# A nanobody against the strand and loop face of a bis(5'-nucleosyl)-tetraphosphatase

The surface covered by this nanobody consists of a long, largely polar loop, the β-strand that follows it and the ends of neighbouring strands. It belongs to the asymmetrical bis(5'-nucleosyl)-tetraphosphatase from Endomicrobiia. All structures here, and every gain, loss or lack of change, were computational estimates rather than measurements.

Target sequence: MLKEFSCGAVVYKVESGQPVFLLVFSKRNGNWGFPKGHIESGETEKSAAKREIFEETGISEIEFVGNFRAEDTYIISGALKETKDKPVEKHSVYFLAKALIETEKYDVNEISEVAWFNKADAKNKLSFENQKKMLELANEAIIKTEGI

Starting nanobody: QVQLVESGGGSVQAGGSLRLSCAASGNTFSIYPMGWFRQGPGKEREGVASIGWSSGRTYYTDSVKGRFTISQDNAKNTIYLQMNSLKPEDTAMYFCAGRFRERLSPLNYIDRIYWGRGTQVTVSS

Predicted starting complex, target first:
């Protein structure tokens, strides 16, 4: 079976002593999710995640938090030229990233909707149980790191 | 809740200049770039220039670099596009756009895209 590799992050900030989480809307899938995208040639997982966060949200000033690294694997229809419309094993890696400056997007041709939600509402917006579990794990790591 | 109003369009001969303005009103605080887009006859809308509210950093599509300058007046919630050395191929409807925050509840908000109605720029040879 063909494989596709993506990297992204659970992106957060602390507001009024509570974590709030960044979600992006996928027009292709019709759902909210974490920012992520395919790894490009010559990238590390973290450099790919940072690039995808910037491309989808305009946020460039982030800090990866701890050693948080979560994996998700599932079967979907391929999205790359060589995998399009074929079944693929999608392998996604997520880091935990604190947003230091909210956003400055430069690309006038790219327009997407993003939103910030507290944990409960972010969990309700996420479509997949693995994403909900990942959110809970990220929240626990944030609480420890931020002392909240 | 945000309204974007363009002005300054019109007709000019090739080589001439125009200055477009885009005034934002309503719940207008933004940390996102605002920008100018244009759509020529029978063409898809394309990005022209953008500017970050806090950083002041600018971006230009290649066809306008050196001729167009985007700027901002934060006190007036306004961005400008100075267009010099205009060419017939610059003829288009010019639109202002920005992403502005809509707070749904104390810790929940969505950043929505708003568009102006457009202002016509016509460059004759």

Residues are numbered sequentially along each chain, not by an antibody scheme. In the starting model, the binder's CDR3 ran beside the target strand E113–F117, making backbone hydrogen bonds to V114 and W116. CDR1, CDR2 and part of the framework met the target loop E104–S112. Each step made substitutions in the binder, starting from the best design so far, and was compared with that design.

## Strand pairing and the CDR1 and CDR2 rim

Step 1 introduced R57N/Y109I, and the design ranked worse. Binder R57 had formed a salt bridge with target E104. Binder Y109 had hydrogen-bonded to target K13 and E15 while lying against W116 and pairing with its backbone. Asparagine has no charge and isoleucine has no polar tip, so either loss could have mattered. The variant could not be placed reliably on the target and was dropped.

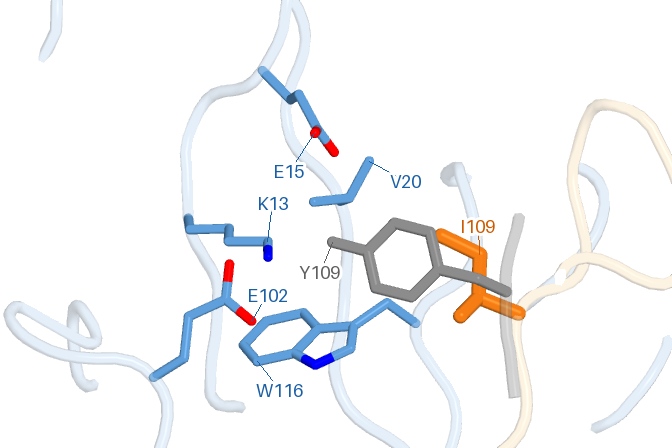
Y109I overlaid on the earlier pose near target K13, E15, E102 and W116, with the old side chain gray, the new one orange and target residues blue. Here and below, any dashes link polar atoms that lie close in one sampled model; some don't hold up in repeat predictions, and the text doesn't count them.

With Y59R/D111N in step 2, the modelled interaction got weaker. Binder Y59 had only grazed target Y106, whereas binder D111 rested against target V114 and shared a backbone hydrogen bond with it. Asparagine could in principle make that same bond, so the old contacts offered no clear explanation, and no dependable new pose emerged. Neither substitution was kept.

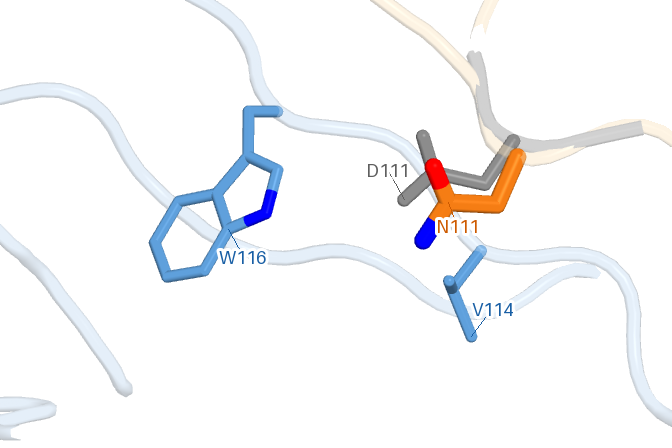
D111N beside target V114 and W116.

Y32V, the sole substitution in step 3, was predicted to improve binding. The CDR1 tyrosine had made no consistent contact, but the valine settled against target T103, and the adjacent binder P33 gained contact with target Y106. A smaller side chain may have let CDR1 sit closer to the target. This became the best design so far.

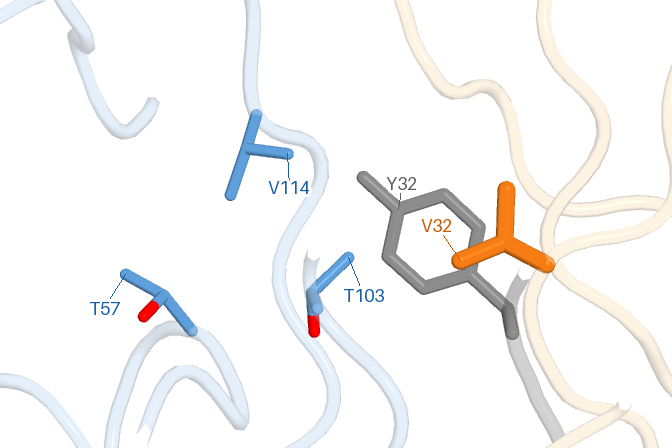
Y32V with target T57, T103 and V114.

In step 4, Y109F/I110D made the modelled interface deteriorate sharply. Phenylalanine kept the ring that had lain on target W116 but lacked the hydroxyl available to bond with target K13. Aspartate put a charge where binder I110 had covered the methyl group of target A115. Burying that charge would probably be costly, although the two effects could not be separated. With no trustworthy pose, the pair was discarded.

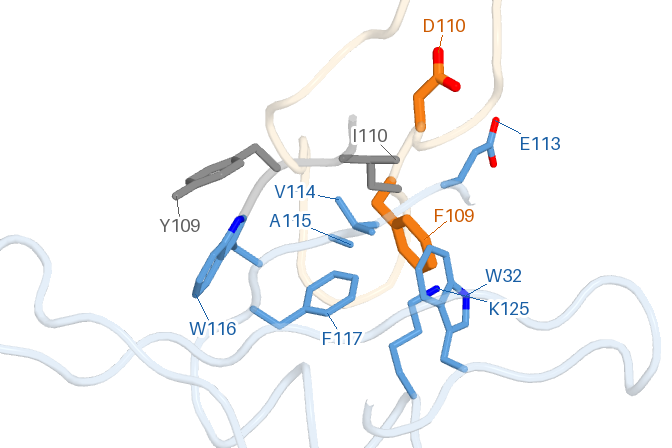
Y109F/I110D overlaid on the earlier pose, near target W32, A115, W116 and F117.

## Along the target's long loop

Step 5 tried G52D/G98T, which ranked far worse and was set aside. Binder G52 in CDR2 had been just within reach of target E104, and binder G98 in CDR3 similarly close to target Y106. The variant had no convincing placement. Side chains may not have fitted where these glycines sat, and an aspartate could also have been repelled by E104.

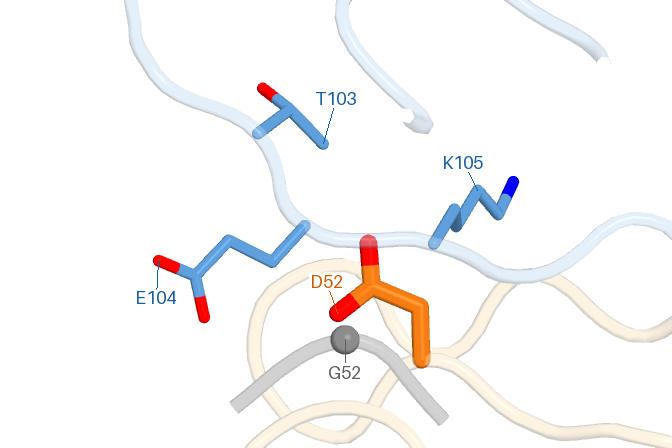
G52D beside target T103, E104 and K105.

R99E/I113D, in step 6, was predicted to be very harmful. Binder R99 had donated hydrogen bonds to the backbone of target T57 and S112, which a charged glutamate cannot do. Binder I113 had made a hydrophobic contact with target I111. Both replacements also brought negative charge toward an already acidic stretch of the target, a plausible reason why no reliable complex was found. The pair was not retained.

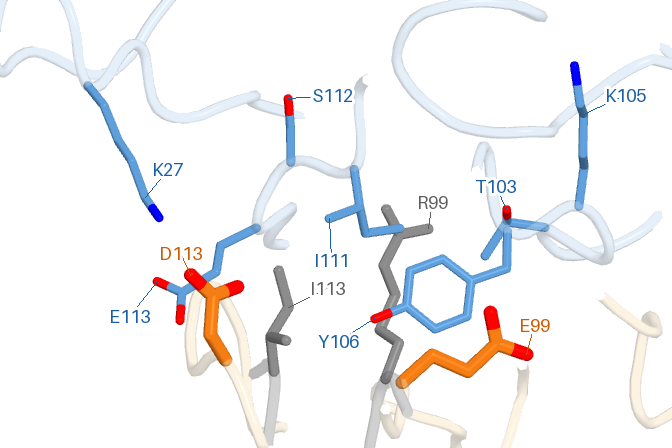
R99E/I113D overlaid on the earlier pose, near target Y106, I111, S112 and E113.

## CDR3 and the patch around target V20 and F117

Step 7 changed only L107N, and the modelled interaction got weaker. The binder's leucine had nestled among target E15, Q18, V20 and N118. Asparagine is similar in size but polar, and it left the pose uncertain. This suggested that the patch preferred a nonpolar partner, probably for V20 and the carbon portions of the surrounding side chains. Leucine stayed in place.

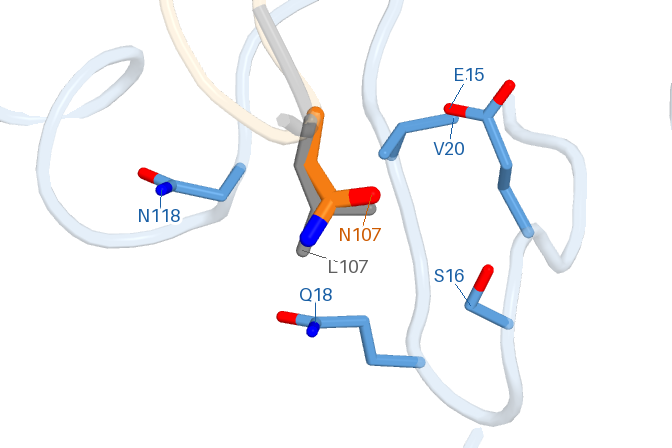
L107N among target E15, S16, Q18, V20 and N118.

The I51H/R99N pair of step 8 was predicted to impair binding severely. Asparagine can donate hydrogen bonds, but it was probably too short to reach the target T57 and S112 backbone as binder R99 had. Binder I51 had no regular contact with the target, so any effect of histidine may have come through the nanobody's own fold. The variant lacked a credible pose and was rejected.

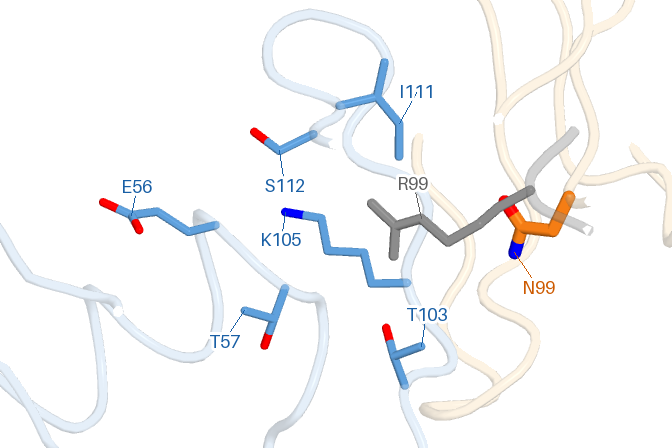
R99N overlaid on the earlier pose, near target E56, T57, I111 and S112.

After G98A/D111A in step 9, the modelled interface deteriorated greatly. Binder G98, at the fringe of target Y106, gained a methyl group, while binder D111 lost most of the side chain that had lain against target V114. Alanine can still pair through its backbone, so a change in CDR3 shape was one possible cause. No firm pose was available to check this, and both original residues remained.

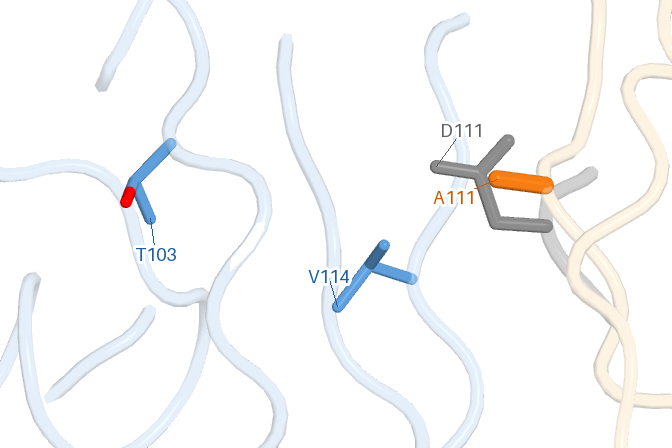
D111A with target T103 and V114.

Step 10 combined R101L/L107P and ranked much worse. Leucine removed the salt bridge from binder R101 to target E102, along with its like-charge approach to target K13. Proline replaced the leucine in the target's V20 patch; although nonpolar, it restricts the backbone and may have bent CDR3 unfavourably. The complex could not be modelled with confidence, and the pair was dropped.

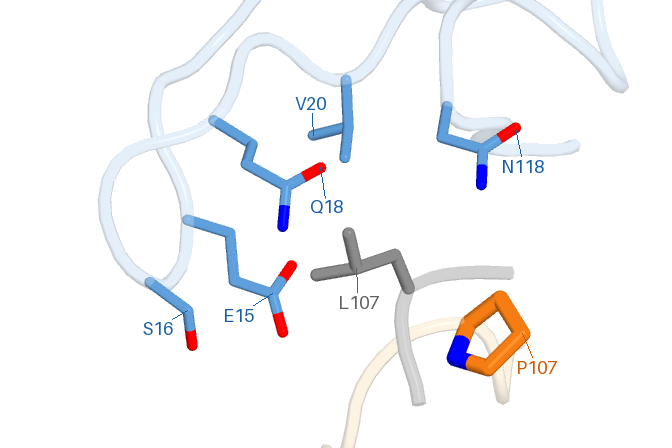
L107P overlaid on the earlier pose, near target E15, Q18, V20 and N118.

N108L/I110Y in step 11 made the modelled interaction far weaker. Binder N108 had lain against target F117 and hydrogen-bonded to target D121 and the N118 backbone. Leucine offers no side-chain hydrogen bonds, and tyrosine may have been too bulky for the space over target A115. No reliable pose resulted, and neither substitution went forward.

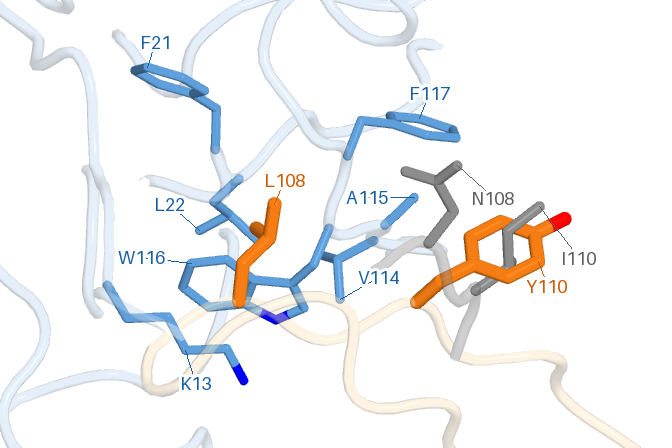
N108L/I110Y overlaid on the earlier pose, near target A115, W116 and F117.

Step 12 brought P33F/L107V, and the modelled interface improved. Binder F33 kept the proline's contact with target Y106, now with an aromatic ring, while V107 only brushed the patch that leucine had filled. Binder L104 and I110 gained contact with target F117, and binder Y109 added a hydrogen bond to target W116.

Binder R99 lost its bond to target S112, R101 moved away from target K13, and N108 lay less closely against target D121. The gain may have come from the new ring, from CDR3 resettling, or from both. The pair was carried forward.

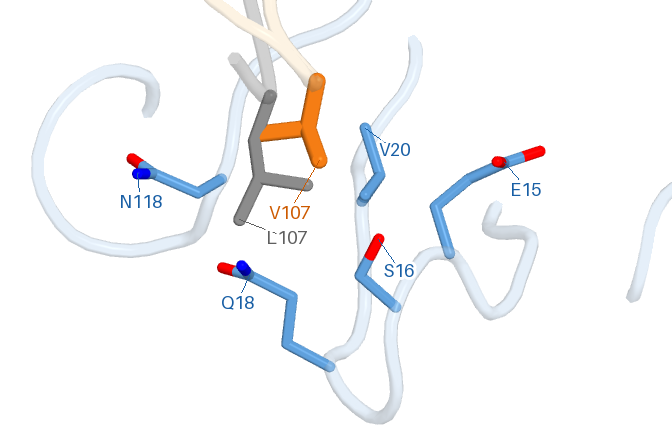
L107V among target E15, S16, Q18, V20 and N118.

## CDR3 along the target strand

In step 13, R99E/I110P was predicted to be strongly harmful. By then binder R99 rested against target Y106, and binder I110 against target A115 and F117. Glutamate reversed the charge at position 99, while proline, which suits β-strands poorly, sat between the binder residues that paired with the target backbone. Either could have accounted for the lack of a dependable pose. The best design so far was unchanged.

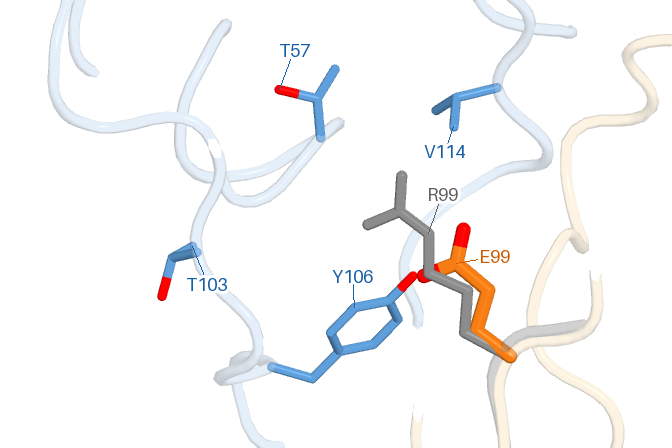
R99E overlaid on the earlier pose, near target T57, T103, Y106 and V114.

The step 14 variant, N108G/D111E, ranked far worse and was discarded. Glycine removed the binder side chain that had touched target F117 and bonded to target D121, and it probably made the loop more flexible. Glutamate preserved the charge of binder D111 but lengthened the side chain beside target V114. With the pose unresolved, neither could be singled out.

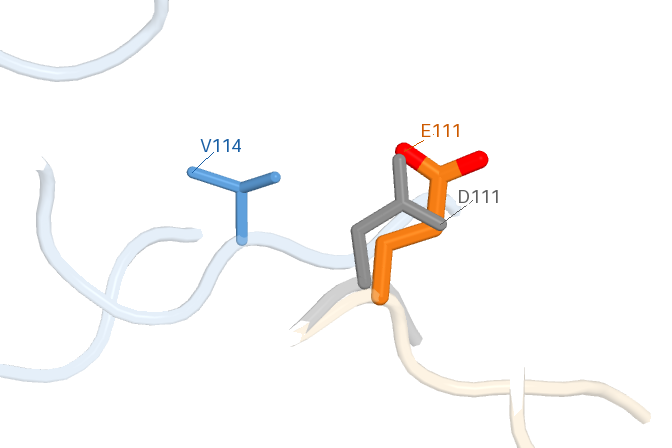
D111E overlaid on the earlier pose beside target V114.

S55A/Y109R, in step 15, was predicted to be helpful. Binder R109 preserved the backbone pairing and close contact with target W116, and it replaced the tyrosine's side-chain hydrogen bonds with a salt bridge to target E102. Arginine's long chain and charged tip plausibly suited an aromatic surface beside a carboxylate, despite the nearby target K13. Binder A55 gave up the serine's hydrogen bond to target E104.

Elsewhere, binder I110 reached target W32, binder L104 and I110 left target F117, and binder D111 came near the like-charged target E102. The salt bridge was a likely source of the gain but was not tested alone. Both substitutions were kept.

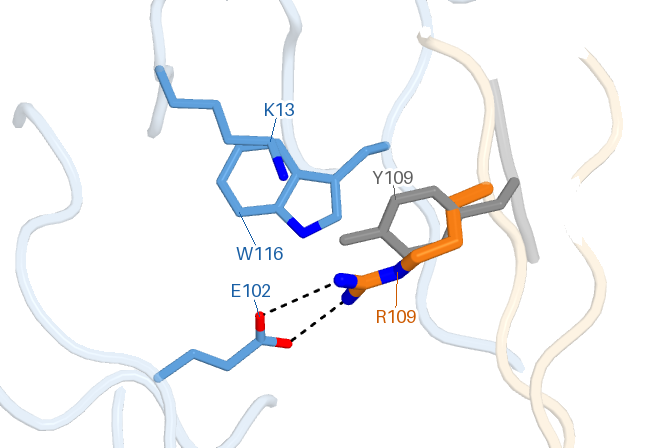
Y109R with target K13, E102 and W116.

With I110V/I113A in step 16, the modelled interaction got stronger. Binder V110 held on to target W32 and exchanged contact with A115 for F117. Binder A113 moved from target S112 to lie against I111 and E113, with a backbone hydrogen bond to the latter. Binder F37 shifted from target V108 to N109 and I111, and binder S50 bonded to the target Y106 backbone. The smaller side chains may together have allowed a closer fit. This became the best design so far.

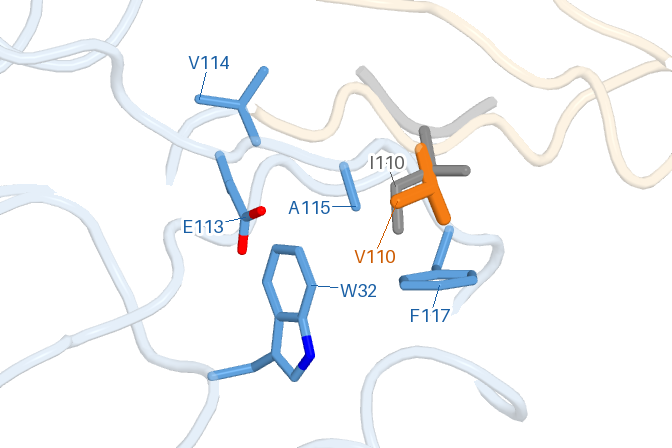
I110V near target W32, A115 and F117.

## CDR2 beside target E104 and Y106

Step 17 introduced S54Y/R57Q, which was predicted to impair binding. Binder Y54 kept the backbone hydrogen bond to target E104 but lost the one from the serine side chain. Binder Q57 only skimmed target Y106, to which the arginine's backbone had bonded. New hydrogen bonds from binder A55 to target E104 and binder R99 to target T57 apparently did not compensate, and the pair was not adopted.

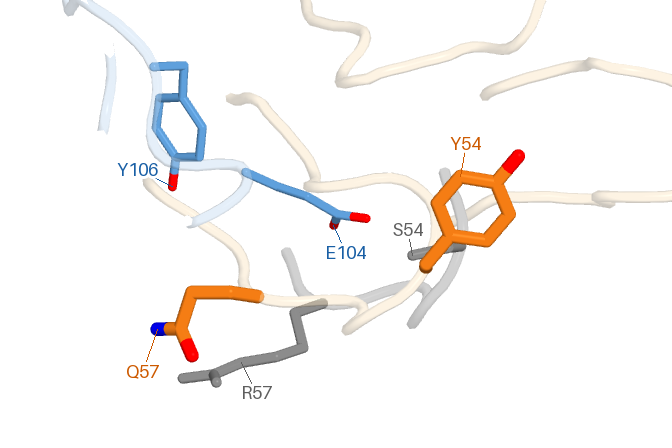
S54Y/R57Q beside target E104 and Y106.

S50Y/S54T, in step 18, ranked worse and was also left out. Binder Y50 lay against target Y106 and V108 but lost the serine's bond to the Y106 backbone, and binder T54 kept only a faint contact with target E104. Binder V32 lost contact with E104, while binder R57 and Y59 lost their hold on Y106. The extra bulk may have pushed CDR2 away from the target loop.

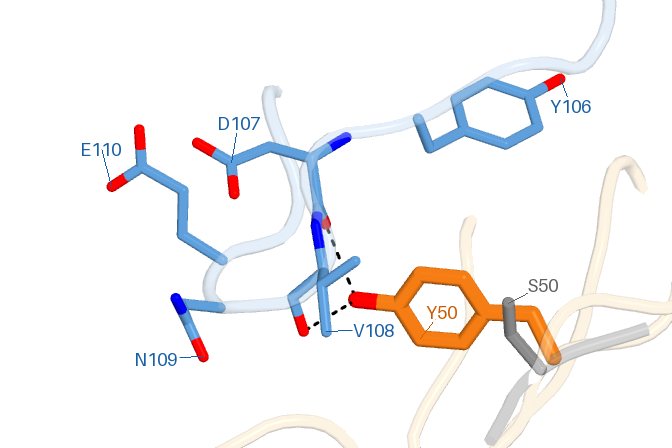
S50Y along target Y106, D107, V108, N109 and E110.

## The assembled interface

The best design overall came from step 16 and carried Y32V/P33F/S55A/L107V/Y109R/I110V/I113A. It ranked far better than the starting nanobody, and its interface was predicted with confidence.

Final nanobody: QVQLVESGGGSVQAGGSLRLSCAASGNTFSIVFMGWFRQGPGKEREGVASIGWSAGRTYYTDSVKGRFTISQDNAKNTIYLQMNSLKPEDTAMYFCAGRFRERLSPVNRVDRAYWGRGTQVTVSS

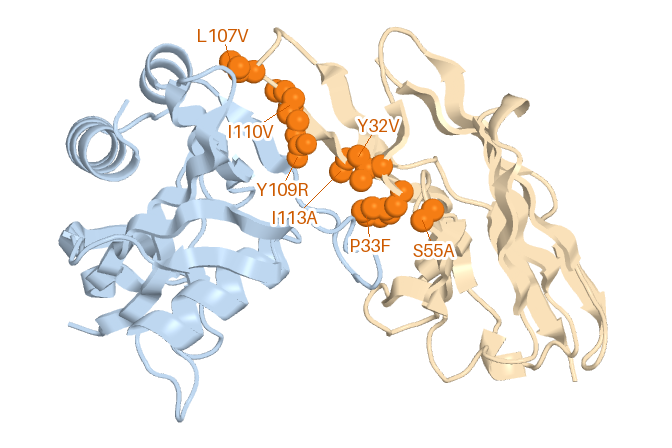
The whole final complex, with the target pale blue, the binder pale orange and side chains that differ from the start as orange spheres.

## What the predictions favored on this target

The predictions favored a CDR3 that paired with the target strand, through the backbones of binder 109, 111 and 113 against target W116, V114 and E113. Compact nonpolar side chains suited this stretch: valine at 107 by target V20, valine at 110 by target W32 and F117, and alanine at 113. Binder N108 supplied hydrogen bonds to target N118 and D121. Binder R101 and R109 met target E102, and binder R112 met target E113.

Along the target loop, the favored binder had a small valine at 32, an aromatic ring at 33 against target Y106 and I111, and serines at 50 and 54 bonding to target Y106 and E104. It also retained R57, R99, D111 and the glycines at 52 and 98, since every variant replacing them ranked worse.

The models argued against asparagine at binder 107, proline in the strand-facing part of CDR3, new acidic residues at 52, 99, 110 or 113, and added bulk at 50, 54, 98 or 110. Only Y32V and L107N were tested alone, so the other preferences remain inferences from paired substitutions and modelled contacts.